# Reading a minibinder's interface with a phycobilisome protein

The target is a protein, or one domain of a protein, from the phycobilisome, the light-harvesting antenna of cyanobacteria. Its site is mostly helical, with an adjoining loop, and mixes charged and aromatic side chains.

Target sequence: MTQLSETVKELIAKARIVSFTEWEQSHPKAAIAIFQAADDAGRYLSDEDLMQIQNLSPDNSAFIPVAQCLRDRAAEIVDEAREQVLATYPEIVQPGGGLYPPERAQACWRDFWHFLCCITYGIAASHTSYTSSTGLHHMNLLYQELQVPLDAMVLGLKSIKAASLKRCEPNQQEALTPYFDHLISKLAAFQ

Starting 90-residue minibinder: MTAEEKLEYYERAIKKTKTKKEYYKQMSELMNKFGGDPLFDVMLDEEVIEEARKEGVKLGEFPPGTVEDALKLLEFLKKVAKEKPEKFER

Backbone model:
């Protein structure tokens, strides 16, 4: 694969999944700034971030332990989602498949890691509306430009949901479902 | 920290792990710690990918599935950091 085109580079820069603008009515600006700094760096919330968010916004912090758990288990959750995608679409990583050559598959699993990161922001804030309409619009265009296999990505998110929820207490699973379904429904609407 | 120093930190940390569960937990923590820099974005560069393939580095996983595969990738990336440090810059 040659150098990424300027069009693709611009779409990547604009395809930011997350927006915190809807949080201004329910969360202090200082808490939002912590989420914004993590998203700008492309990282999960640290233990210090989570502690500060809990202190600044205690009424919205019921699921912070869940965000911490999923962060700490992210590699195994992504591995399980990868296994489910490959079990369902075994040809997808072979010549002619949508995740061939191997570096495309690798980039896909990195995207799963990032999807989970975005979901943990919503969970840590107890806010199910954590996505950017503009960012997802550009992500849709990026997926079209790169011919990303959408069905595999949606299955990946559903598999991230299943792998994540089984690591949560049974009595929390129903309450946590909307955080995953939010992103699943957004990607399922692409194209 | 330089890209080479971060890669050496990864290497030292994962060498200490004794189970697959420990490895995945350690890798999750390291990827989160360093994920806001171009450390793994270098594997999107076609020149780097082609050199990795020629040297027998296993492609197609994220993170690598074993400590052994991760150590091979890290050793390769340290060579890239020495020979082509600009690949790790934004």
């Amino acid at each position: 694969m040659t150098q990424l085109s300027e069009t693709v580079k611009e779409l990547i820069a604009k395809a930011r999944i997350v927006s915190f603008t809807e949080w201004e009515q329910s969360h202090p600006k200082a808490a939002i700034a912590i989420f914004q700094a993590a998203d700008d760096a492309g990282r999960y919330l640290s233990d210090e971030d989570l502690m500060q968010i809990q202190n600044l916004s205690p009424d919205n912090s019921a699921f912070i332990p869940v965000a911490q758990c999923l962060r700490d288990r992210a590699a195994e959750i992504v591995d399980e989602a990868r296994e489910q995608v490959l079990a369902t679409y075994p040809e997808i990583v072979q010549p002619g498949g949508g995740l061939y050559p191997p570096e495309r598959a690798q980039a896909c699993w990195r995207d799963f890691w990032h999807f989970l990161c975005c979901i943990t922001y919503g969970i840590a804030a107890s806010h199910t509306s954590y996505t950017s309409s503009t960012g997802l619009h550009h992500m849709n265009l990026l997926y079209q430009e790169l011919q990303v296999p959408l069905d595999a990505m949606v299955l990946g998110l559903k598999s991230i949901k299943a792998a994540s929820l089984k690591r949560c207490e049974p009595n929390q699973q129903e309450a946590l479902t909307p955080y995953f379904d939010h992103l699943i429904s957004k990607l399922a609407a692409f194209q | 920290m330089t890209a080479e120093e971060k890669l050496e930190y990864y290497e030292r940390a994962i060498k200490k792990t004794k189970t697959k569960k420990e490895y995945y937990k350690q890798m999750s923590e390291l990827m989160n710690k360093f994920g806001g820099d171009p450390l793994f974005d270098v594997m999107l560069d076609e020149e780097v990918i082609e050199e990795a393939r020629k040297e027998g580095v296993k492609l197609g996983e994220f993170p690598p599935g074993t400590v052994e595969d991760a150590l091979k990738l890290l050793e390769f990336l340290k060579k890239v950091a020495k020979e082509k440090p600009e690949k790790f810059e934004r």

Structures and binding verdicts alike come from computation, not measurement. Each design is built on the best so far, called the reference, and compared with it. Changes always refer to binder residues.

## Helices 3 and 4 and the binder's loop

Binder Glu46, in helix 4, hydrogen-bonds to the backbone of target Met1 and Thr2, while loop residues Leu59 and Glu61 graze target Gln106. What do E46Y, L59G and E61L do?

Result: The design scores below the reference and is dropped. Leu61 rests against target Gln106, but Tyr46 finds no lasting partner. The lost hydrogen bonds may contribute.

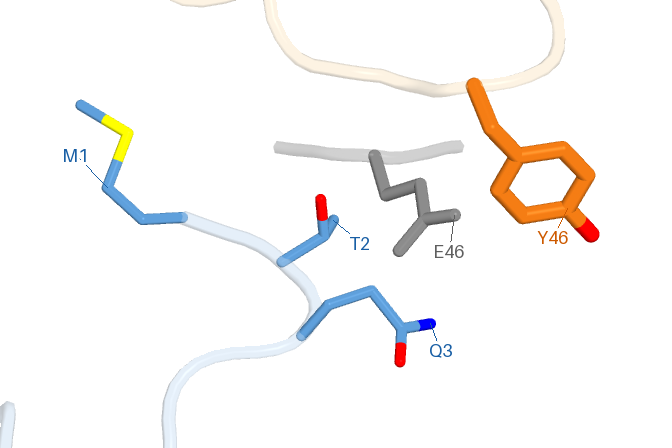
E46Y beside target Met1 and Thr2, with the old side chain gray, the new one orange and target residues blue. Here and below, any dashes link polar atoms that lie close in one sampled model; the description keeps to bonds found in a majority of the models.

In binder helix 3, Gly36 makes a backbone hydrogen bond with target Ala41, and Leu44 brushes target Ala107. How do G36M and L44M fare?

Result: They are predicted to boost binding, and both are kept. Met36 lies against target Trp113, and Met44 against target Glu103 and Gln106. Flexible, nonpolar methionines plausibly fill empty space, though neither can be credited alone.

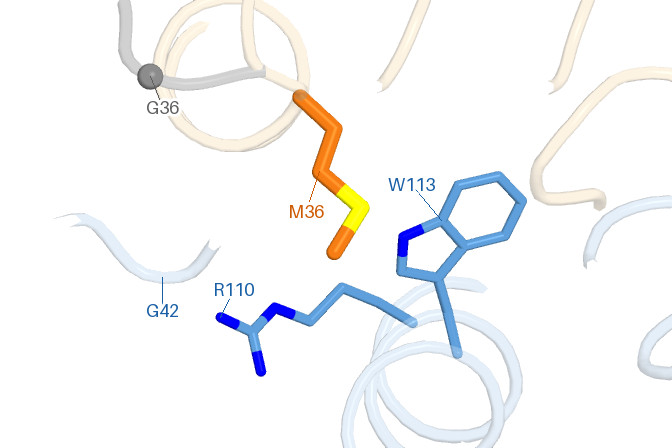
G36M with target Gly42, Arg110 and Trp113.

In the binder's loop, the Gly60 backbone hydrogen-bonds to target Gln106 and Trp109, and Phe62 covers target Trp109 and Arg110. What follows from G60Y and F62S?

Result: By the model, binding is far less likely, so the reference stays. Tyr60 meets target Pro102 and Ser62 hydrogen-bonds to target Gln106, probably a poor exchange for the surface the phenylalanine buries.

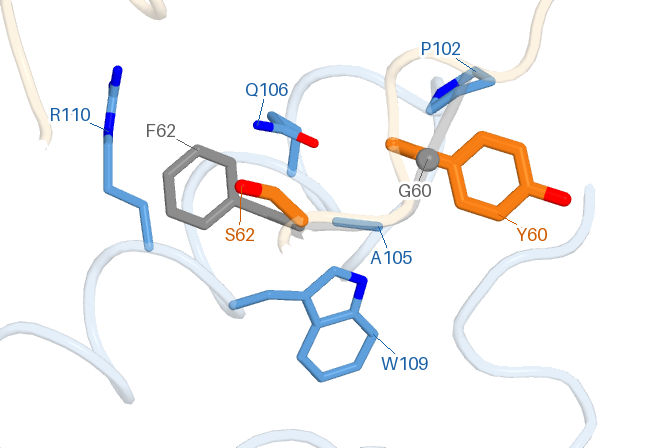
G60Y and F62S among target Pro102, Gln106, Trp109 and Arg110.

## Along helices 2 and 3

In binder helix 2, Lys20 and Lys25 just reach target Asp79 and Asp72, respectively, and Asn32 leans on target Tyr44. What is the effect of K20R, K25R and N32K?

Result: The design scores far below the reference and is discarded. The model cannot place it reliably, so no contacts explain the drop.

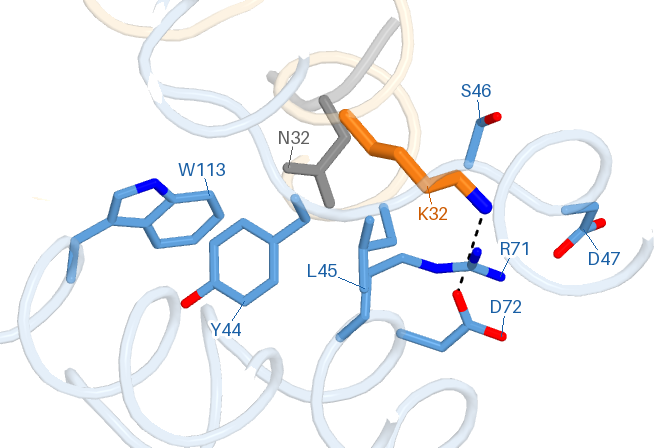
N32K with target Tyr44, Arg71 and Asp72.

Binder Tyr9, in helix 1, has no lasting target contact, while Asp37, in helix 3, forms a salt bridge with target Arg110. How do Y9F and D37N compare?

Result: This design is more likely to bind, by the model, and becomes the reference. Asn37 hydrogen-bonds to target Arg110 and pairs backbones with target Gly42, while binder Ser28 gains hydrogen bonds to the target's backbone. A neutral amide may fit better beside the target's loop, although Y9F could help indirectly.

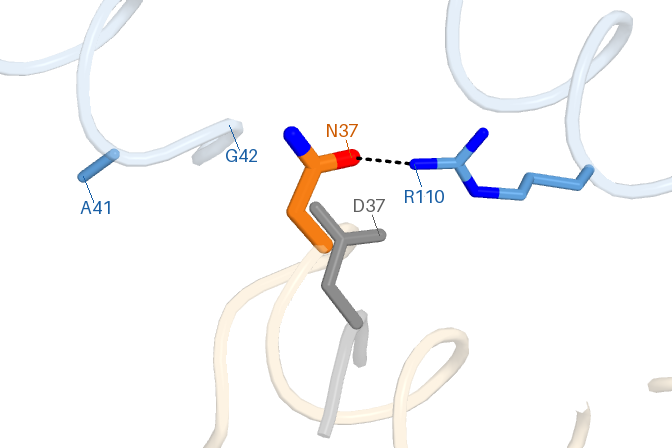
D37N beside target Ala41, Gly42 and Arg110.

Binder Lys21, in helix 2, sits near the like charge of target Arg73. Binder Asn37 holds target Gly42 and Arg110, and Met44 now contacts target Gln106 and Ala107. What happens with K21E, N37D and M44L?

Result: Predicted binding falls sharply, and the reference stands. Glu21 and Asp37 find no stable partners, and Leu44 only skims target Ala107. Loosening helix 3 seems to outweigh any relief of charge repulsion.

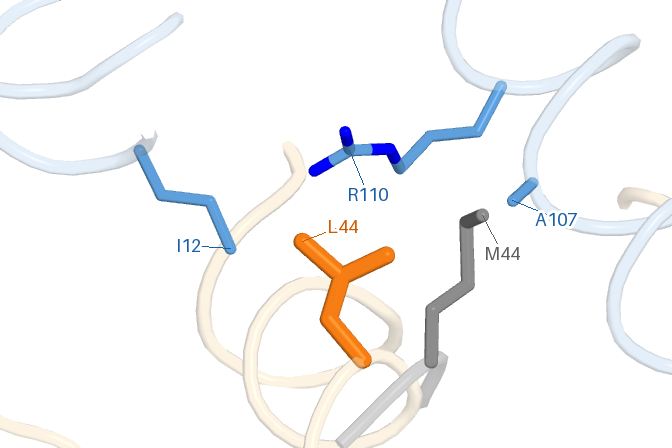
M44L with target Ile12, Ala107 and Arg110.

In helix 2, binder Ser28 hydrogen-bonds to the backbone of target Asp72, Ala74 and Ala75, and Asn32 now rests on target Arg71. Where do S28F and N32D leave the design?

Result: It scores far below the reference, without a dependable pose, and is set aside. Phenylalanine lacks serine's hydroxyl and may be too bulky here, while Asp32 might repel target Asp72.

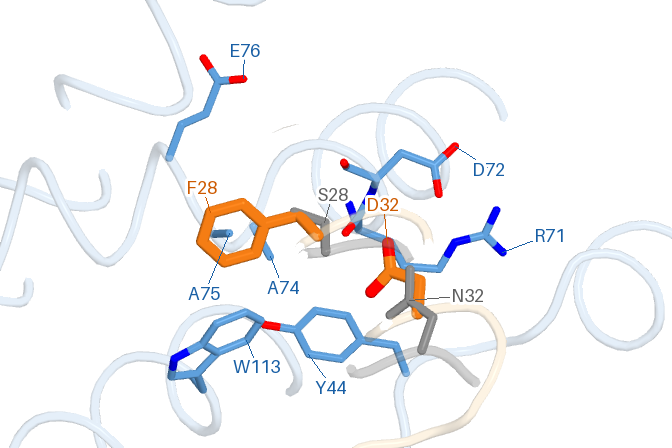
S28F and N32D overlaid on the reference pose, near target Arg71, Asp72 and Ala75.

## Helix 2 and the binder's loop

In binder helix 2, Tyr23 makes no lasting target contact and Met31 lies on target Trp113. In the loop, binder Glu61 forms a salt bridge with target Arg82 but sits near target Asp79. What do Y23M, M31V and E61Q bring?

Result: The design scores above the reference and replaces it. Met23 remains unengaged, Val31 keeps the tryptophan contact, and Gln61 still lies against target Arg82. Binder Pro63 gains contact with target Asp79. Removing repulsion from that aspartate may be worth more than the salt bridge, but E61Q is not tested alone.

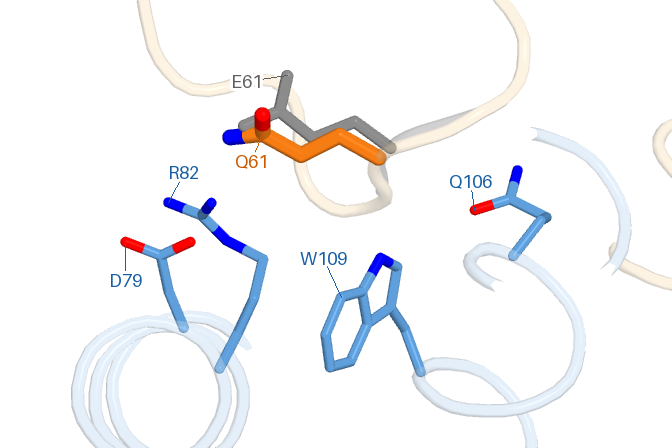
E61Q beside target Asp79 and Arg82.

Binder Met43, in helix 3, grazes target Gln106, Leu59 grazes target Pro102 and Gln106, and Gln61 rests on target Arg82. How does the model judge M43N, L59I and Q61G?

Result: They greatly diminish predicted binding and are not kept. Ile59 settles on target Pro102, but Asn43 has no partner, Gly61 makes only faint contact, and binder Met36 leaves target Trp113. Another glycine may make the loop too flexible.

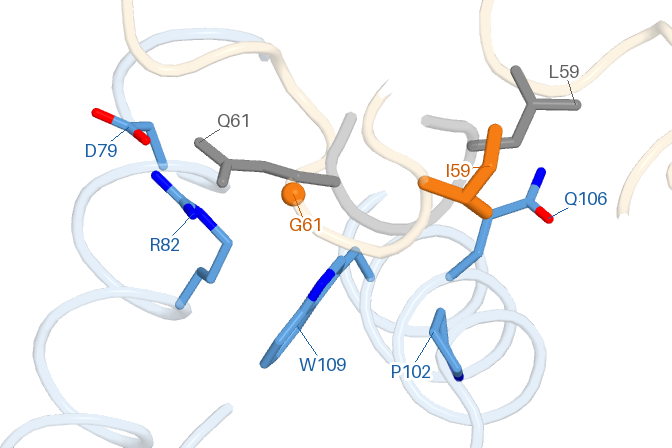
Q61G and L59I with target Arg82, Pro102 and Trp109.

Binder Asn32 and Gln61 contact target Arg71 and Arg82, respectively, while loop residue Pro63 nestles against target Ala75, Asp79 and Trp113. What comes of N32F, Q61M and P63G?

Result: The design is far less likely to bind, by the model, and the reference holds. Phe32 spreads over target Tyr44, Leu45, Ser46 and Arg71, but Met61 disengages and Gly63 only brushes target Arg82. The added surface apparently cannot replace the loop's packing and proline's rigidity.

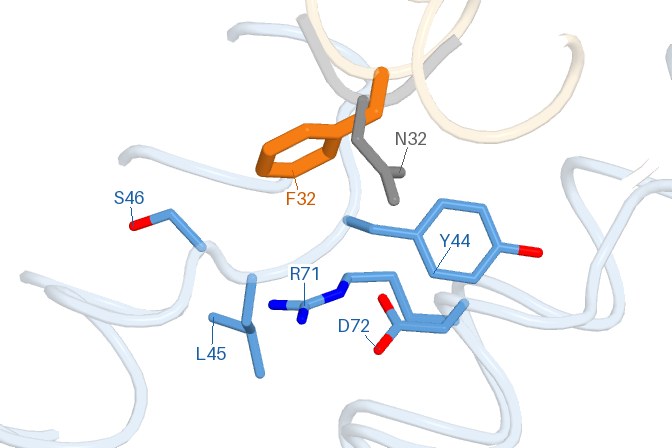
N32F among target Tyr44, Leu45, Ser46 and Arg71.

Binder Lys20 lightly touches target Asp79 and Glu83, as Leu59 does target Pro102 and Gln106. What do K20R and L59Y do?

Result: The design scores about level with the reference, which is retained. Arg20 forms salt bridges with both acids, and Tyr59 lies across target Pro102, Glu103 and Gln106. These contacts may only repay the cost of displacing water and ordering side chains.

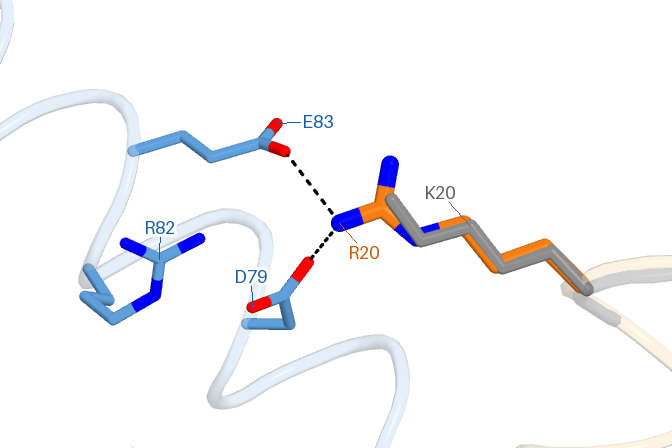
K20R with target Asp79, Arg82 and Glu83.

## Around target Gly42, Arg71 and the tryptophans

Binder Met36 now pairs backbones with target Gly42 and fits against target Trp113, His114 and Cys117, while Leu59 skims target Pro102 and Gln106. How do M36Q and L59K fare?

Result: Predicted binding drops steeply, and neither change is kept. No reliable pose emerges. Glutamine is about methionine's size, so its polarity may be the problem, though Lys59 could share the blame.

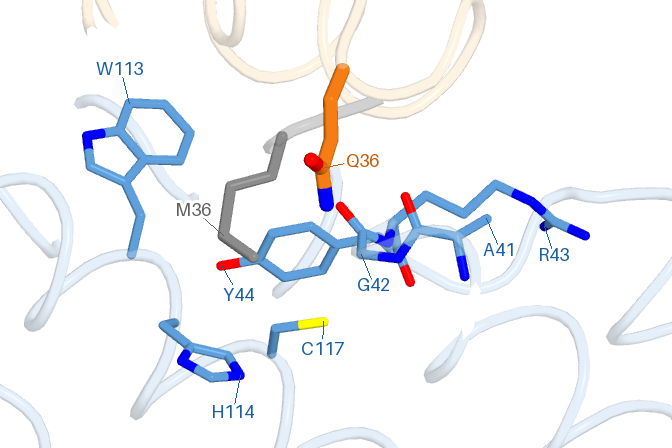
M36Q overlaid on the reference pose, with target Gly42, Trp113, His114 and Cys117.

Binder Asn32 touches target Arg71, Met36 occupies the patch around target Trp113, and Gly60 hydrogen-bonds through its backbone to target Trp109. What about N32D, M36R and G60Y?

Result: This design scores far below the reference, which stays. Its placement is uncertain, but burying a charge at position 36 is plausibly costly. N32D and G60Y also appear in earlier low-scoring designs, so the cause is unresolved.

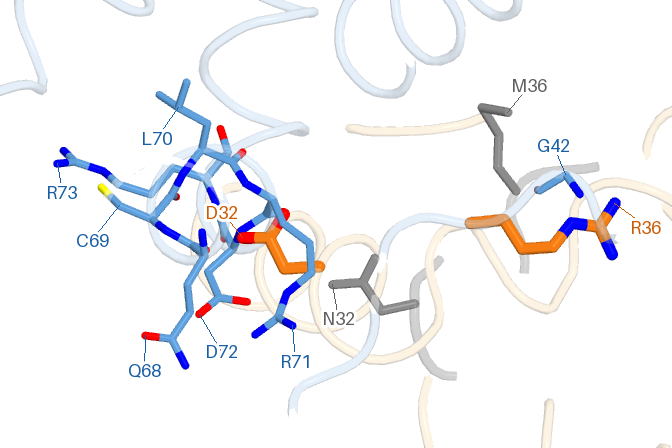
M36R and N32D overlaid on the reference pose, with target Gly42, Arg71 and Asp72.

Binder Lys25 grazes target Asp72, Asn32 rests on target Arg71, and Leu59 brushes target Pro102 and Gln106. What follows from K25R, N32Q and L59F?

Result: Predicted binding is essentially unchanged, and the reference remains. Gln32 hydrogen-bonds to target Arg71 and Asp72, while Arg25 and Phe59 make only light contact. With K25R tolerated here and K20R earlier, N32K becomes the likeliest culprit in the design combining those three.

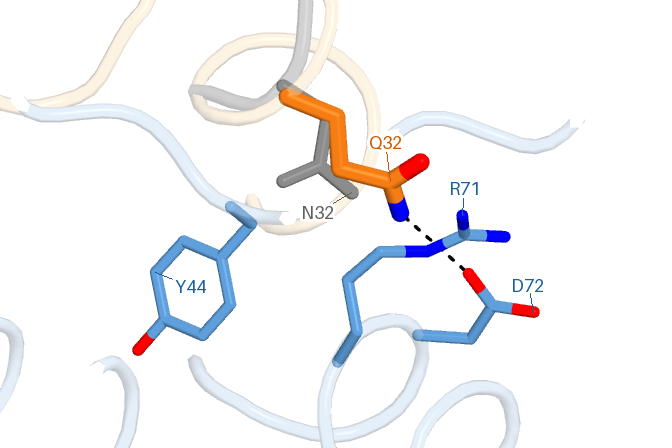
N32Q beside target Tyr44, Arg71 and Asp72.

Binder Arg53, in helix 4, has no lasting target contact. Binder Gly60 hydrogen-bonds to target Trp109, and Pro63 sits against target Ala75, Asp79 and Trp113. What is the effect of R53L, G60A and P63H?

Result: They are predicted to diminish binding greatly and are dropped. Ala60 loses the hydrogen bond, His63 merely grazes target Asp79, and binder Asn37 lets go of target Gly42. The loop's shape probably depends on glycine's freedom, proline's constraint or both.

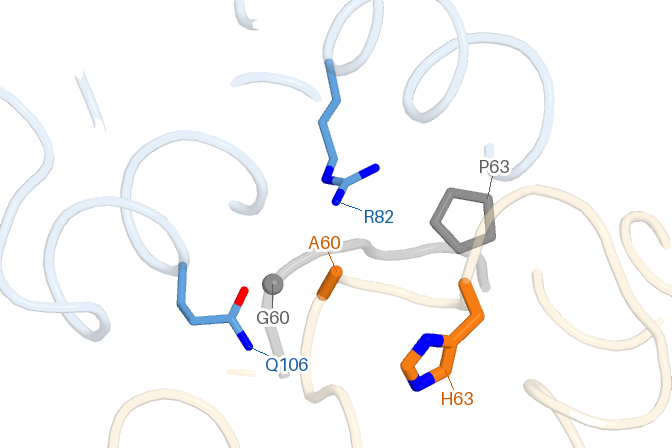
P63H and G60A with target Arg82 and Gln106.

## The whole interface

The best design carries Y9F, Y23M, M31V, G36M, D37N, L44M and E61Q. It scores far above the start, and its interface is predicted with confidence.

Final sequence: MTAEEKLEFYERAIKKTKTKKEMYKQMSELVNKFGMNPLFDVMMDEEVIEEARKEGVKLGQFPPGTVEDALKLLEFLKKVAKEKPEKFER

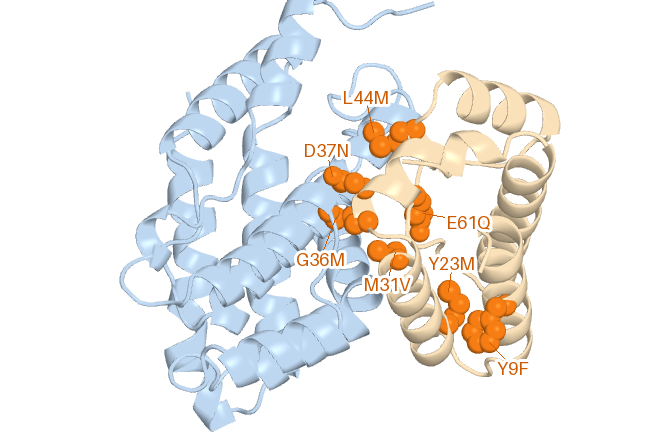
The final complex, with the target pale blue, the binder pale orange and side chains that differ from the start as orange spheres.

The predictions favor a nonpolar cluster around target Trp113, supplied by binder Val31, Met36, Phe40, Phe62 and Pro63, with Met44 extending onto target Ala107 and Arg110. Neutral hydrogen-bonding groups flank it: binder Tyr24 for target Asp79, a small Ser28 for the target's backbone, and Asn37 for target Gly42 and Arg110. They also favor an amide at binder positions 32 and 61, where the target presents both charges, and glycine at 60.

Because changes come in groups, these preferences are inferences. The predictions argue against charge at binder position 32, bulk at 28, polar side chains at 36, and replacing loop residues Gly60, Phe62 or Pro63. Extra contacts at binder positions 20 and 59 bring no clear predicted gain.